Biochemist: The target is VirS, a bacterial virulence regulator of the AraC/XylS family.

Target sequence: MDHRLAGRPIDHADPETKRIATKYLESQYLPSDATLSERVVGLARRLLPTGQCSAEAIADQLDMHPRTLQRRLAAEGLRCHDLIERERRAQAARYLAQPGLYLSQIAVLLGYSEQSALNRSCRRWFGMTPRQYRAYGRVSGR

Starting binder sequence: NEENDGVSKEERREHRLQRKAHHQVLAEIKRKGLTTKKEINAATERIAAQNGMSPQRTRDLKRMIRIALAMQ

A model of the two together, with the target as the first chain:
Amino acid sequence: MDHRLAGRPIDHADPETKRIATKYLESQYLPSDATLSERVVGLARRLLPTGQCSAEAIADQLDMHPRTLQRRLAAEGLRCHDLIERERRAQAARYLAQPGLYLSQIAVLLGYSEQSALNRSCRRWFGMTPRQYRAYGRVSGR
Amino acid sequence: NEENDGVSKEERREHRLQRKAHHQVLAEIKRKGLTTKKEINAATERIAAQNGMSPQRTRDLKRMIRIALAMQ
């Protein structure tokens, strides 16, 4: 923190935190030209860490009845649950690559009600526990 | 012991507490448009206190909030 600029108030805020928080707030708006499936994935990304990511919650955010959402996605050959699972898997891979996160913290960030749910999901997605997946990534990253 | 038996009652309770506070902080950041470290830390500390969290868990919550914001 450089305080050499006399006569100018120095913001004590971490500039990186301001940048990250601003980008997070901007990400809370859907692009105006997004397809329905893109809007669903974007909402899943935002709702997962809240623990409240469901087809019902996504439909509510879209101002749409859940049956209408399901019908429109089905017309595209998609299911809301599958889009949510795909996004959760992608976020899990990103968090597991972070060396400073405990598995319990990753479960919170993914919106799981308990850590055992993360373990079950990783076995389903990757064929291994989150601990094993993380160890495998360390070997590969050399 | 088996992997499923490695999660204690204390760990499950800690997970629920951390998850609740984490959700509340993110909701407040969105609702109030908080962007500065001072604002975010103040909201985090207030919410952590409301949930009876220790100073150590409050520091951990601050780190997790920063990660959640950065990974979006």
């Amino acid at each position: 923190m450089d305080h050499r600029l006399a006569g100018r108030p120095i913001d004590h805020a971490d500039p990186e935190t301001k940048r990250i928080a601003t980008k997070y707030l901007e990400s809370q708006y859907l692009p105006s030209d997004a397809t329905l499936s893109e809007r669903v994935v974007g909402l899943a990304r935002r709702l997962l860490p809240t623990g409240q990511c469901s087809a019902e919650a996504i439909a509510d955010q879209l101002d749409m009845h859940p049956r209408t959402l399901q019908r429109r996605l089905a017309a595209e050959g998609l299911r809301c649950h599958d889009l949510i699972e795909r996004e959760r898997r992608a976020q899990a891979a990103r968090y597991l690559a972070q060396p400073g996160l405990y598995l319990s913290q990753i479960a919170v960030l993914l919106g799981y009600s308990e850590q055992s749910a993360l373990n079950r999901s990783c076995r389903r997605w990757f064929g291994m526990t989150p601990r094993q997946y993380r160890a495998y990534g360390r070997v590969s990253g050399r | 012991n088996e992997e499923n038996d490695g999660v204690s009652k204390e760990e499950r309770r800690e997970h629920r507490l951390q998850r609740k506070a984490h959700h509340q902080v993110l909701a407040e950041i969105k609702r109030k448009g908080l962007t500065t470290k001072k604002e975010i830390n103040a909201a985090t500390e207030r919410i952590a206190a409301q949930n009876g969290m220790s100073p150590q868990r409050t520091r951990d919550l601050k780190r997790m909030i920063r990660i959640a914001l950065a990974m979006q």

Structural biologist: Every structure and effect discussed here comes from a computed prediction of the interface, not a measurement.

Biochemist: Is the binder mutation K37→R worth synthesizing for tighter binding?

Structural biologist: Probably not; predicted binding looks unchanged. This keeps a positive charge in the binder's second helix, but neither version is placed reliably on VirS. The starting design remains the baseline.

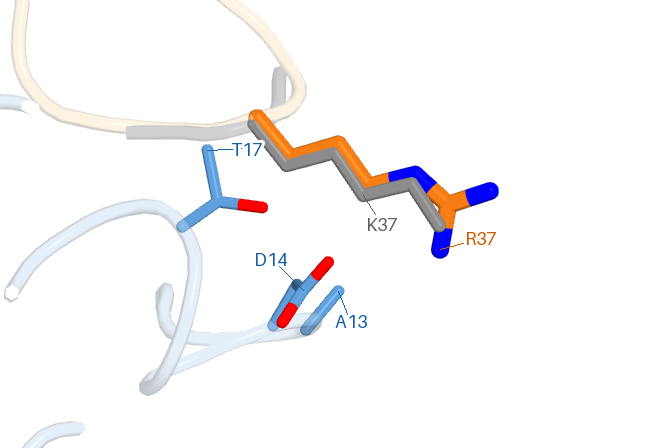
K37→R is shown with the old side chain in gray, the new one in orange, and target residues A13, D14 and T17 in blue. In every panel, a dashed line is a polar contact in that particular model; the description keeps to bonds found in a majority of the models.

Biochemist: Would K37→A make a stronger or weaker binder?

Structural biologist: Neither; it is predicted to be comparable. Removing the charge and most of the side chain leaves the placement uncertain.

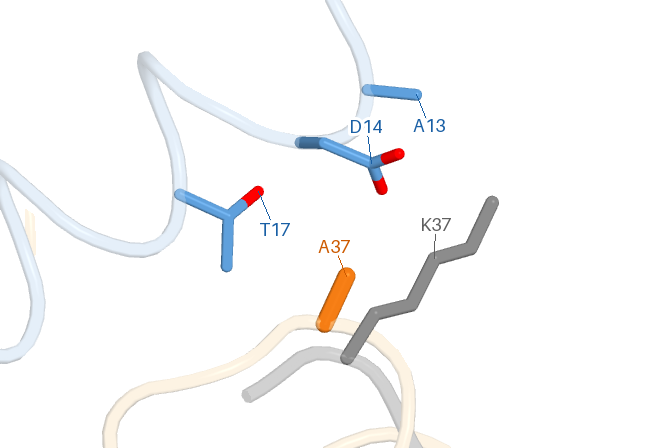
K37→A is shown with target residues A13, D14 and T17.

Biochemist: Does K37→F undermine the baseline?

Structural biologist: Yes, the prediction worsens. An aromatic ring may suit this position less than lysine, arginine or alanine, but there are no dependable contacts to show why.

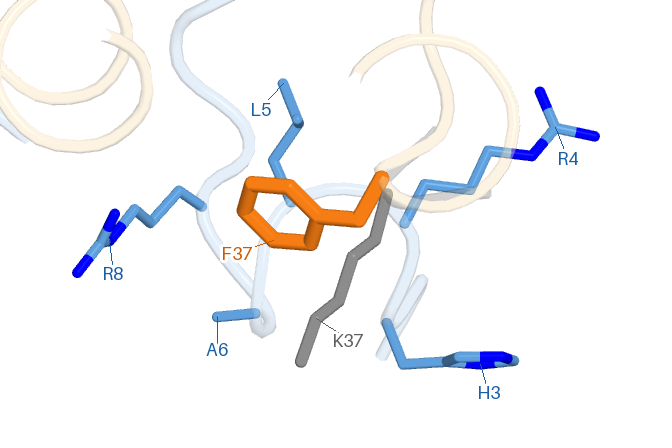
K37→F is shown with target residues H3, R4, L5 and R8.

Biochemist: How does R66→K alter the interaction?

Structural biologist: It leaves the predicted interaction essentially unaltered. Exchanging positive side chains in the binder's third helix does not settle where it docks.

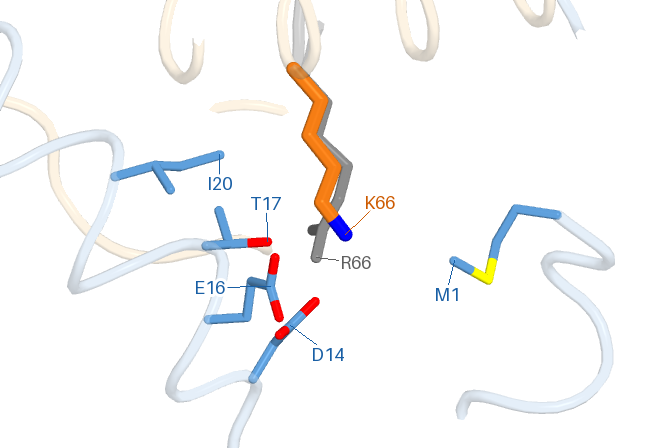
R66→K is shown with target residues D14, E16, T17 and I20.

Biochemist: Could I29→K with I67→P give a tighter hold?

Structural biologist: No, a looser hold is predicted, still without a reliable placement. Lysine puts charge at a hydrophobic position in the binder's first helix, and proline may disrupt the third; either could be responsible.

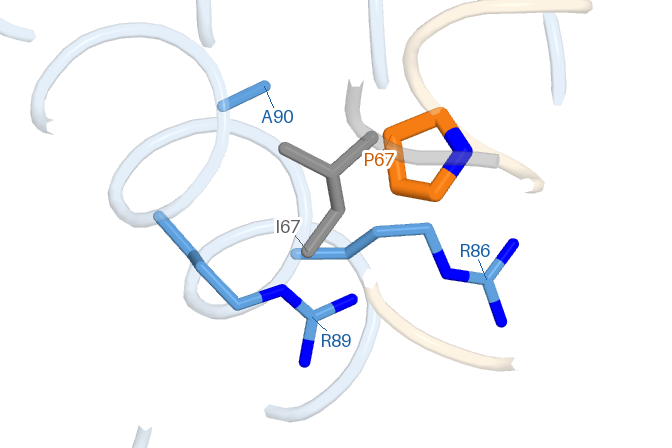
I67→P is shown with target residues R86, R89 and A90.

Biochemist: Is a design with L34→F and M64→F worth making?

Structural biologist: No, it is expected to bind worse. It adds rings to a binder loop and the third helix, but the docking is too uncertain to explain the loss.

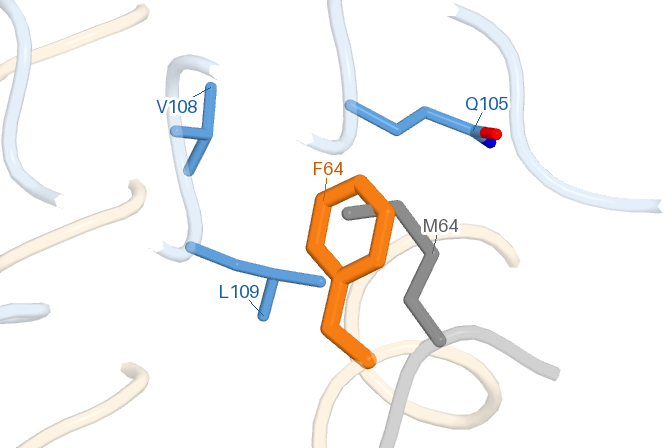
M64→F is shown with target residues Q105, V108 and L109.

Biochemist: Would you call K30→M with R66→E stronger or weaker?

Structural biologist: Neither, by prediction. The binder's first helix loses a positive charge and its third has one reversed, yet no clear binding mode emerges.

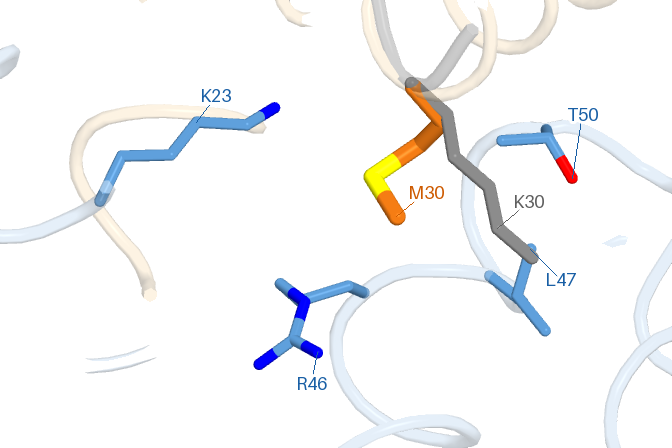
K30→M is shown with target residues K23, R46, L47 and T50.

Biochemist: Does H15→F set the baseline back?

Structural biologist: No, it improves the prediction greatly. With histidine at this first-helix position, the binder has no reliable placement. Phenylalanine settles against target S104, A107, V108, S113, E114 and Q115. Its nonpolar ring plausibly covers the alanine and valine better than the more polar histidine can. This design becomes the baseline.

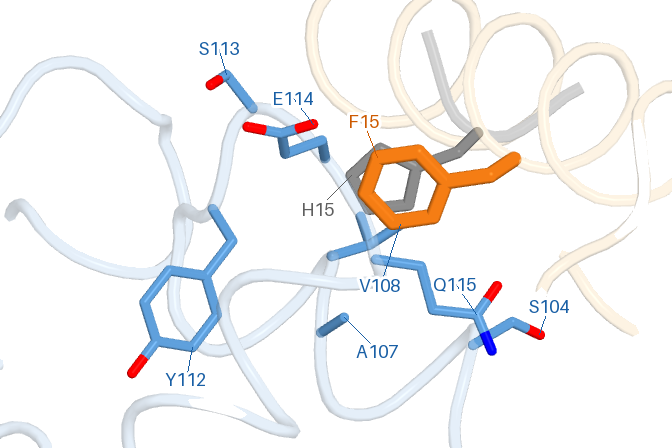
H15→F is shown with target residues S104, A107, V108 and Y112 through Q115.

Biochemist: What does D60→Q do to the interaction?

Structural biologist: It leaves it much the same in the prediction. The aspartate in the binder's third helix only grazes target Y102 and Q105, and glutamine similarly brushes G100 and Q105. The negative charge seems dispensable.

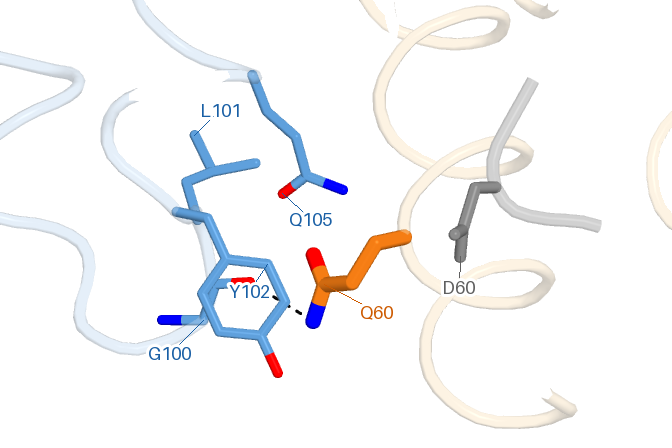
D60→Q is shown with target residues G100, L101, Y102 and Q105.

Biochemist: Could G33→N tighten the hold?

Structural biologist: No, the modelled hold stays similar. This binder loop glycine has only a glancing contact with target L25, and asparagine makes no lasting one, so little appears to be at stake.

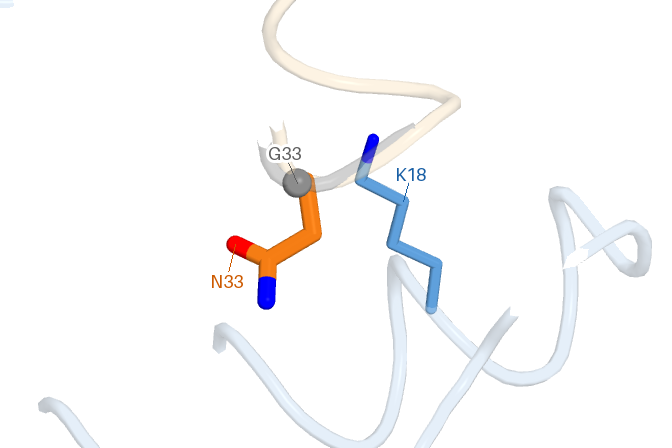
G33→N is shown with target residue K18.

Biochemist: Is F15→I with M64→S worth synthesizing?

Structural biologist: No, predicted binding is far worse. In the baseline, binder F15 covers the target patch around A107 and V108, while binder M64 rests against target Q105 and V108. With both replaced, reliable docking disappears. Losing the ring, the methionine's nonpolar reach, or both could explain it.

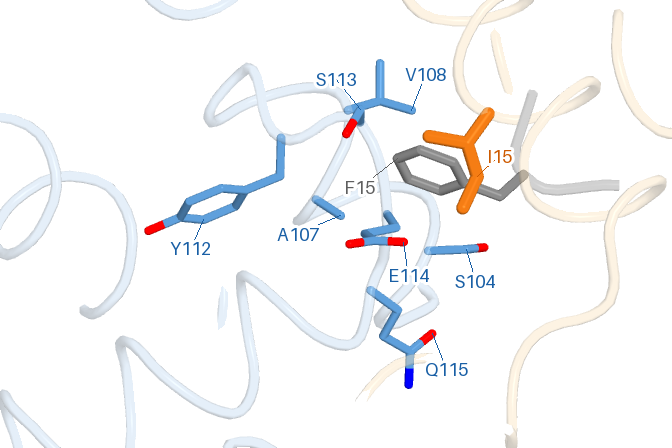
F15→I is shown with target residues S104, A107, V108 and Y112 through Q115.

Biochemist: Would K37→R with R63→E bind more strongly or more weakly?

Structural biologist: Neither; computed binding is comparable. Binder K37 skims target D14 and T17, and binder R63, in the third helix, skims target Q105. Neither replacement keeps a steady contact, suggesting these light touches contribute little.

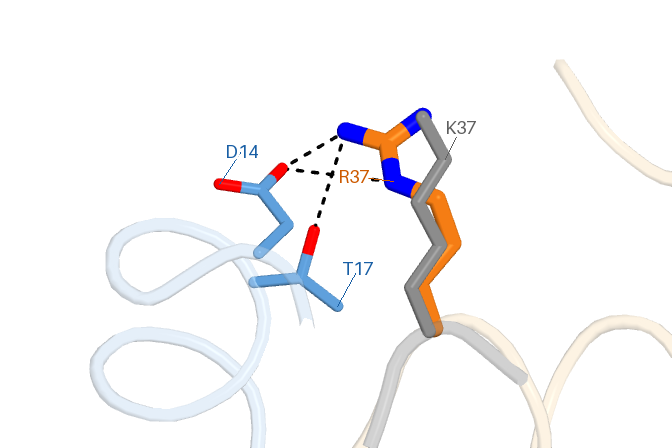
K37→R is shown with target residues D14 and T17.

Biochemist: Does D60→W undermine what the baseline does well?

Structural biologist: No, it keeps pace in the prediction. Tryptophan lies against target Y102 and Q105, which aspartate hardly reaches. The fuller contact brings no evident benefit, and the mutation is not kept.

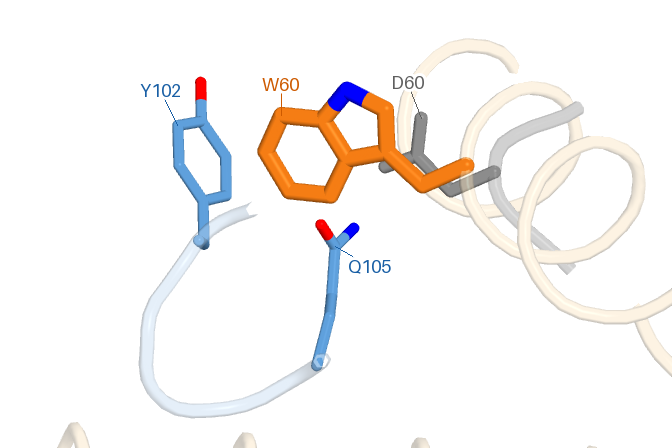
D60→W is shown with target residues Y102 and Q105.

Biochemist: How do T36→S and R63→M together alter the interaction?

Structural biologist: The predicted interaction is enhanced. Binder loop position 36 has no lasting target contact either way. At binder position 63, arginine's faint touch on target Q105 gives way to methionine nestling against L101. That hydrophobic pairing is a plausible cause, though neither mutation is tested alone.

The binder also shifts: its V7 meets target S116, while its H23, M71 and Q72 lose their packing against target T50, Y95 and R46, respectively. Both mutations join H15→F in the baseline.

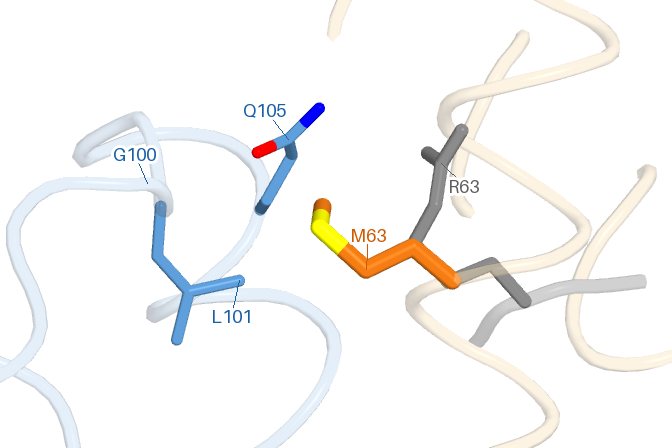
R63→M is shown with target residues G100, L101 and Q105.

Biochemist: Could F15→L give a tighter hold?

Structural biologist: No, a far looser one is predicted. Binder F15 contacts target A107, V108 and S113 through Q115, whereas the leucine design has no dependable placement. Hydrophobicity alone seems insufficient without the broad, flat ring.

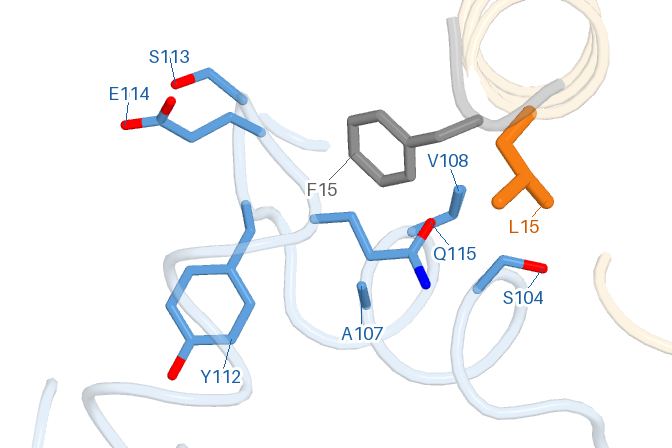
F15→L, overlaid on the earlier design's pose, is shown with target residues S104, A107, V108 and Y112 through Q115.

Biochemist: Is K32→L worth making?

Structural biologist: Probably not; predicted binding looks unchanged. Neither side chain at this first-helix position engages VirS steadily. The binder shifts and its M71 loses contact with target P49, at no apparent cost.

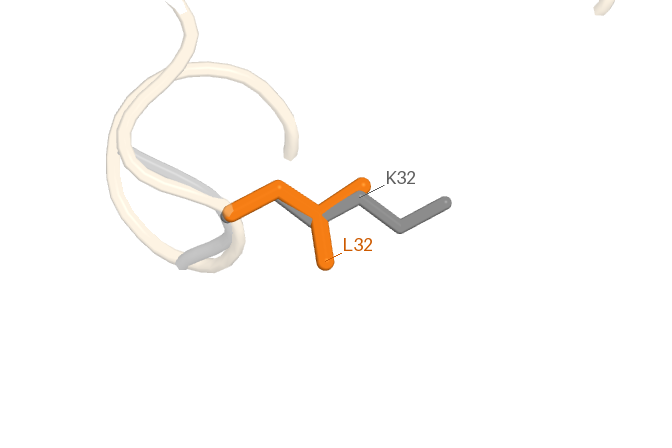
K32→L is shown with no target residue close enough to draw.

Biochemist: Would M71→F make a stronger or weaker binder?

Structural biologist: Neither, according to the prediction. In this binder loop, methionine lies against target R45, P49 and Q91, while phenylalanine meets Y24, R45 and R46. The binder moves, and its E11 gains a salt bridge to target R131. This looks like an even trade, and the baseline stands.

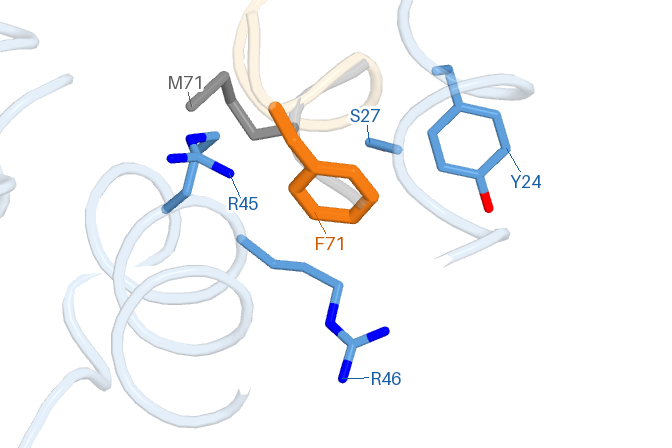
M71→F is shown with target residues Y24, S27, R45 and R46.

Biochemist: Does F15→M undermine the baseline?

Structural biologist: Yes, predicted binding falls sharply. Methionine still reaches target A107, V108, E114 and Q115, exchanging S113 for S104. However, the binder shifts, and its D5 and V7 lose their packing against target S116. A flexible chain may touch much the same patch without seating the helix as a rigid ring does.

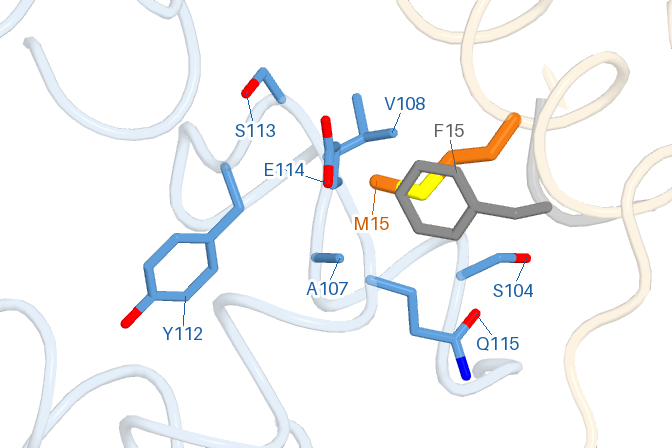
F15→M is shown with target residues S104, A107, V108 and Y112 through Q115.

Biochemist: How does H22→F alter the interaction?

Structural biologist: It enhances the predicted interaction. Histidine, in the binder's first helix, hydrogen-bonds to the backbone of target P49 and leans on V108. Phenylalanine gives up that bond but fits against target P49, V108 and L109, a nonpolar surface that probably suits it better.

As the binder shifts, its R19 meets target V108, and its H23 bonds to the target P49 backbone and rests against T50. Binder D5 loses its packing with target S116 and a backbone hydrogen bond to N119, and binder V7 leaves target Q115. The mutation is kept.

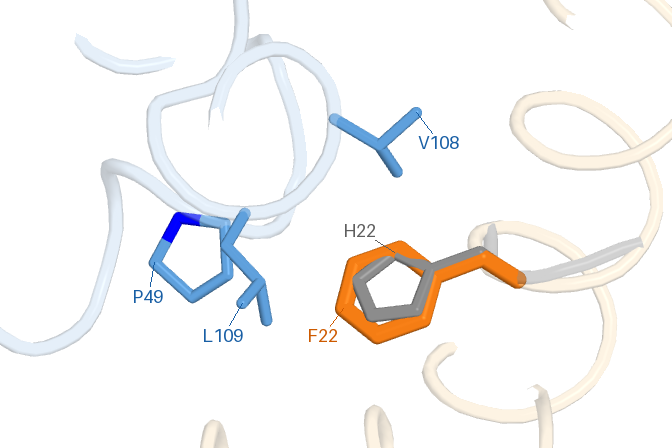
H22→F is shown with target residues P49, V108 and L109.

Biochemist: Which design is best overall?

Structural biologist: The one carrying H15→F, H22→F, T36→S and R63→M. It is predicted to bind far better than the start, with a confidently modelled interface.

Final sequence: NEENDGVSKEERREFRLQRKAFHQVLAEIKRKGLTSKKEINAATERIAAQNGMSPQRTRDLKMMIRIALAMQ

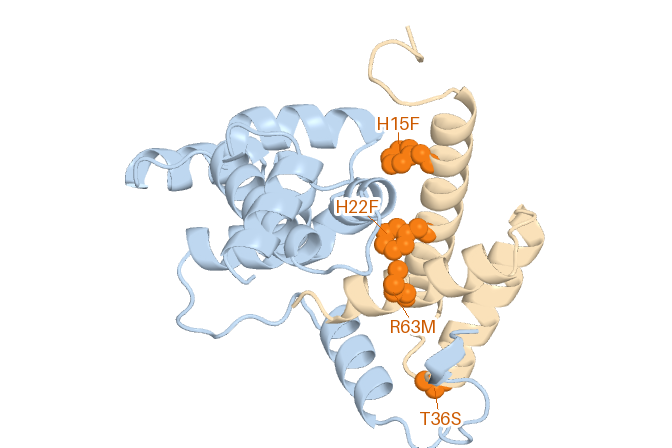
The final complex shows the target in pale blue and the binder in pale orange, with side chains that differ from the start as orange spheres.

Biochemist: What does VirS want from a binder?

Structural biologist: The predictions favor two phenylalanines on one face of the binder's first helix: F15 against target A107, V108 and S113 through Q115, and F22 against target P49, V108 and L109. Nearby, binder R19 hydrogen-bonds to the target backbone at Y112, and binder H23 does so at P49 and T50.

They also favor a hydrophobic face on the third helix. Binder M63, introduced together with S36, meets target L101; binder M64 meets target Q105 and V108; and binder I67 meets target Y95, L101 and L109. Binder K37 forms a salt bridge with target D14 in the final model, though its value there is untested.

The predictions argue most clearly against replacing binder F15 with leucine or methionine, and disfavor phenylalanine at binder position 37 in the starting design. F15→I, M64→S, M64→F and I67→P deserve caution, although each appears only in a paired design. The mutations tried at binder positions 32, 33, 60, 66 and 71 offer little, so the predicted priority is nonpolar side chains shaped to fit the target's hydrophobic patches.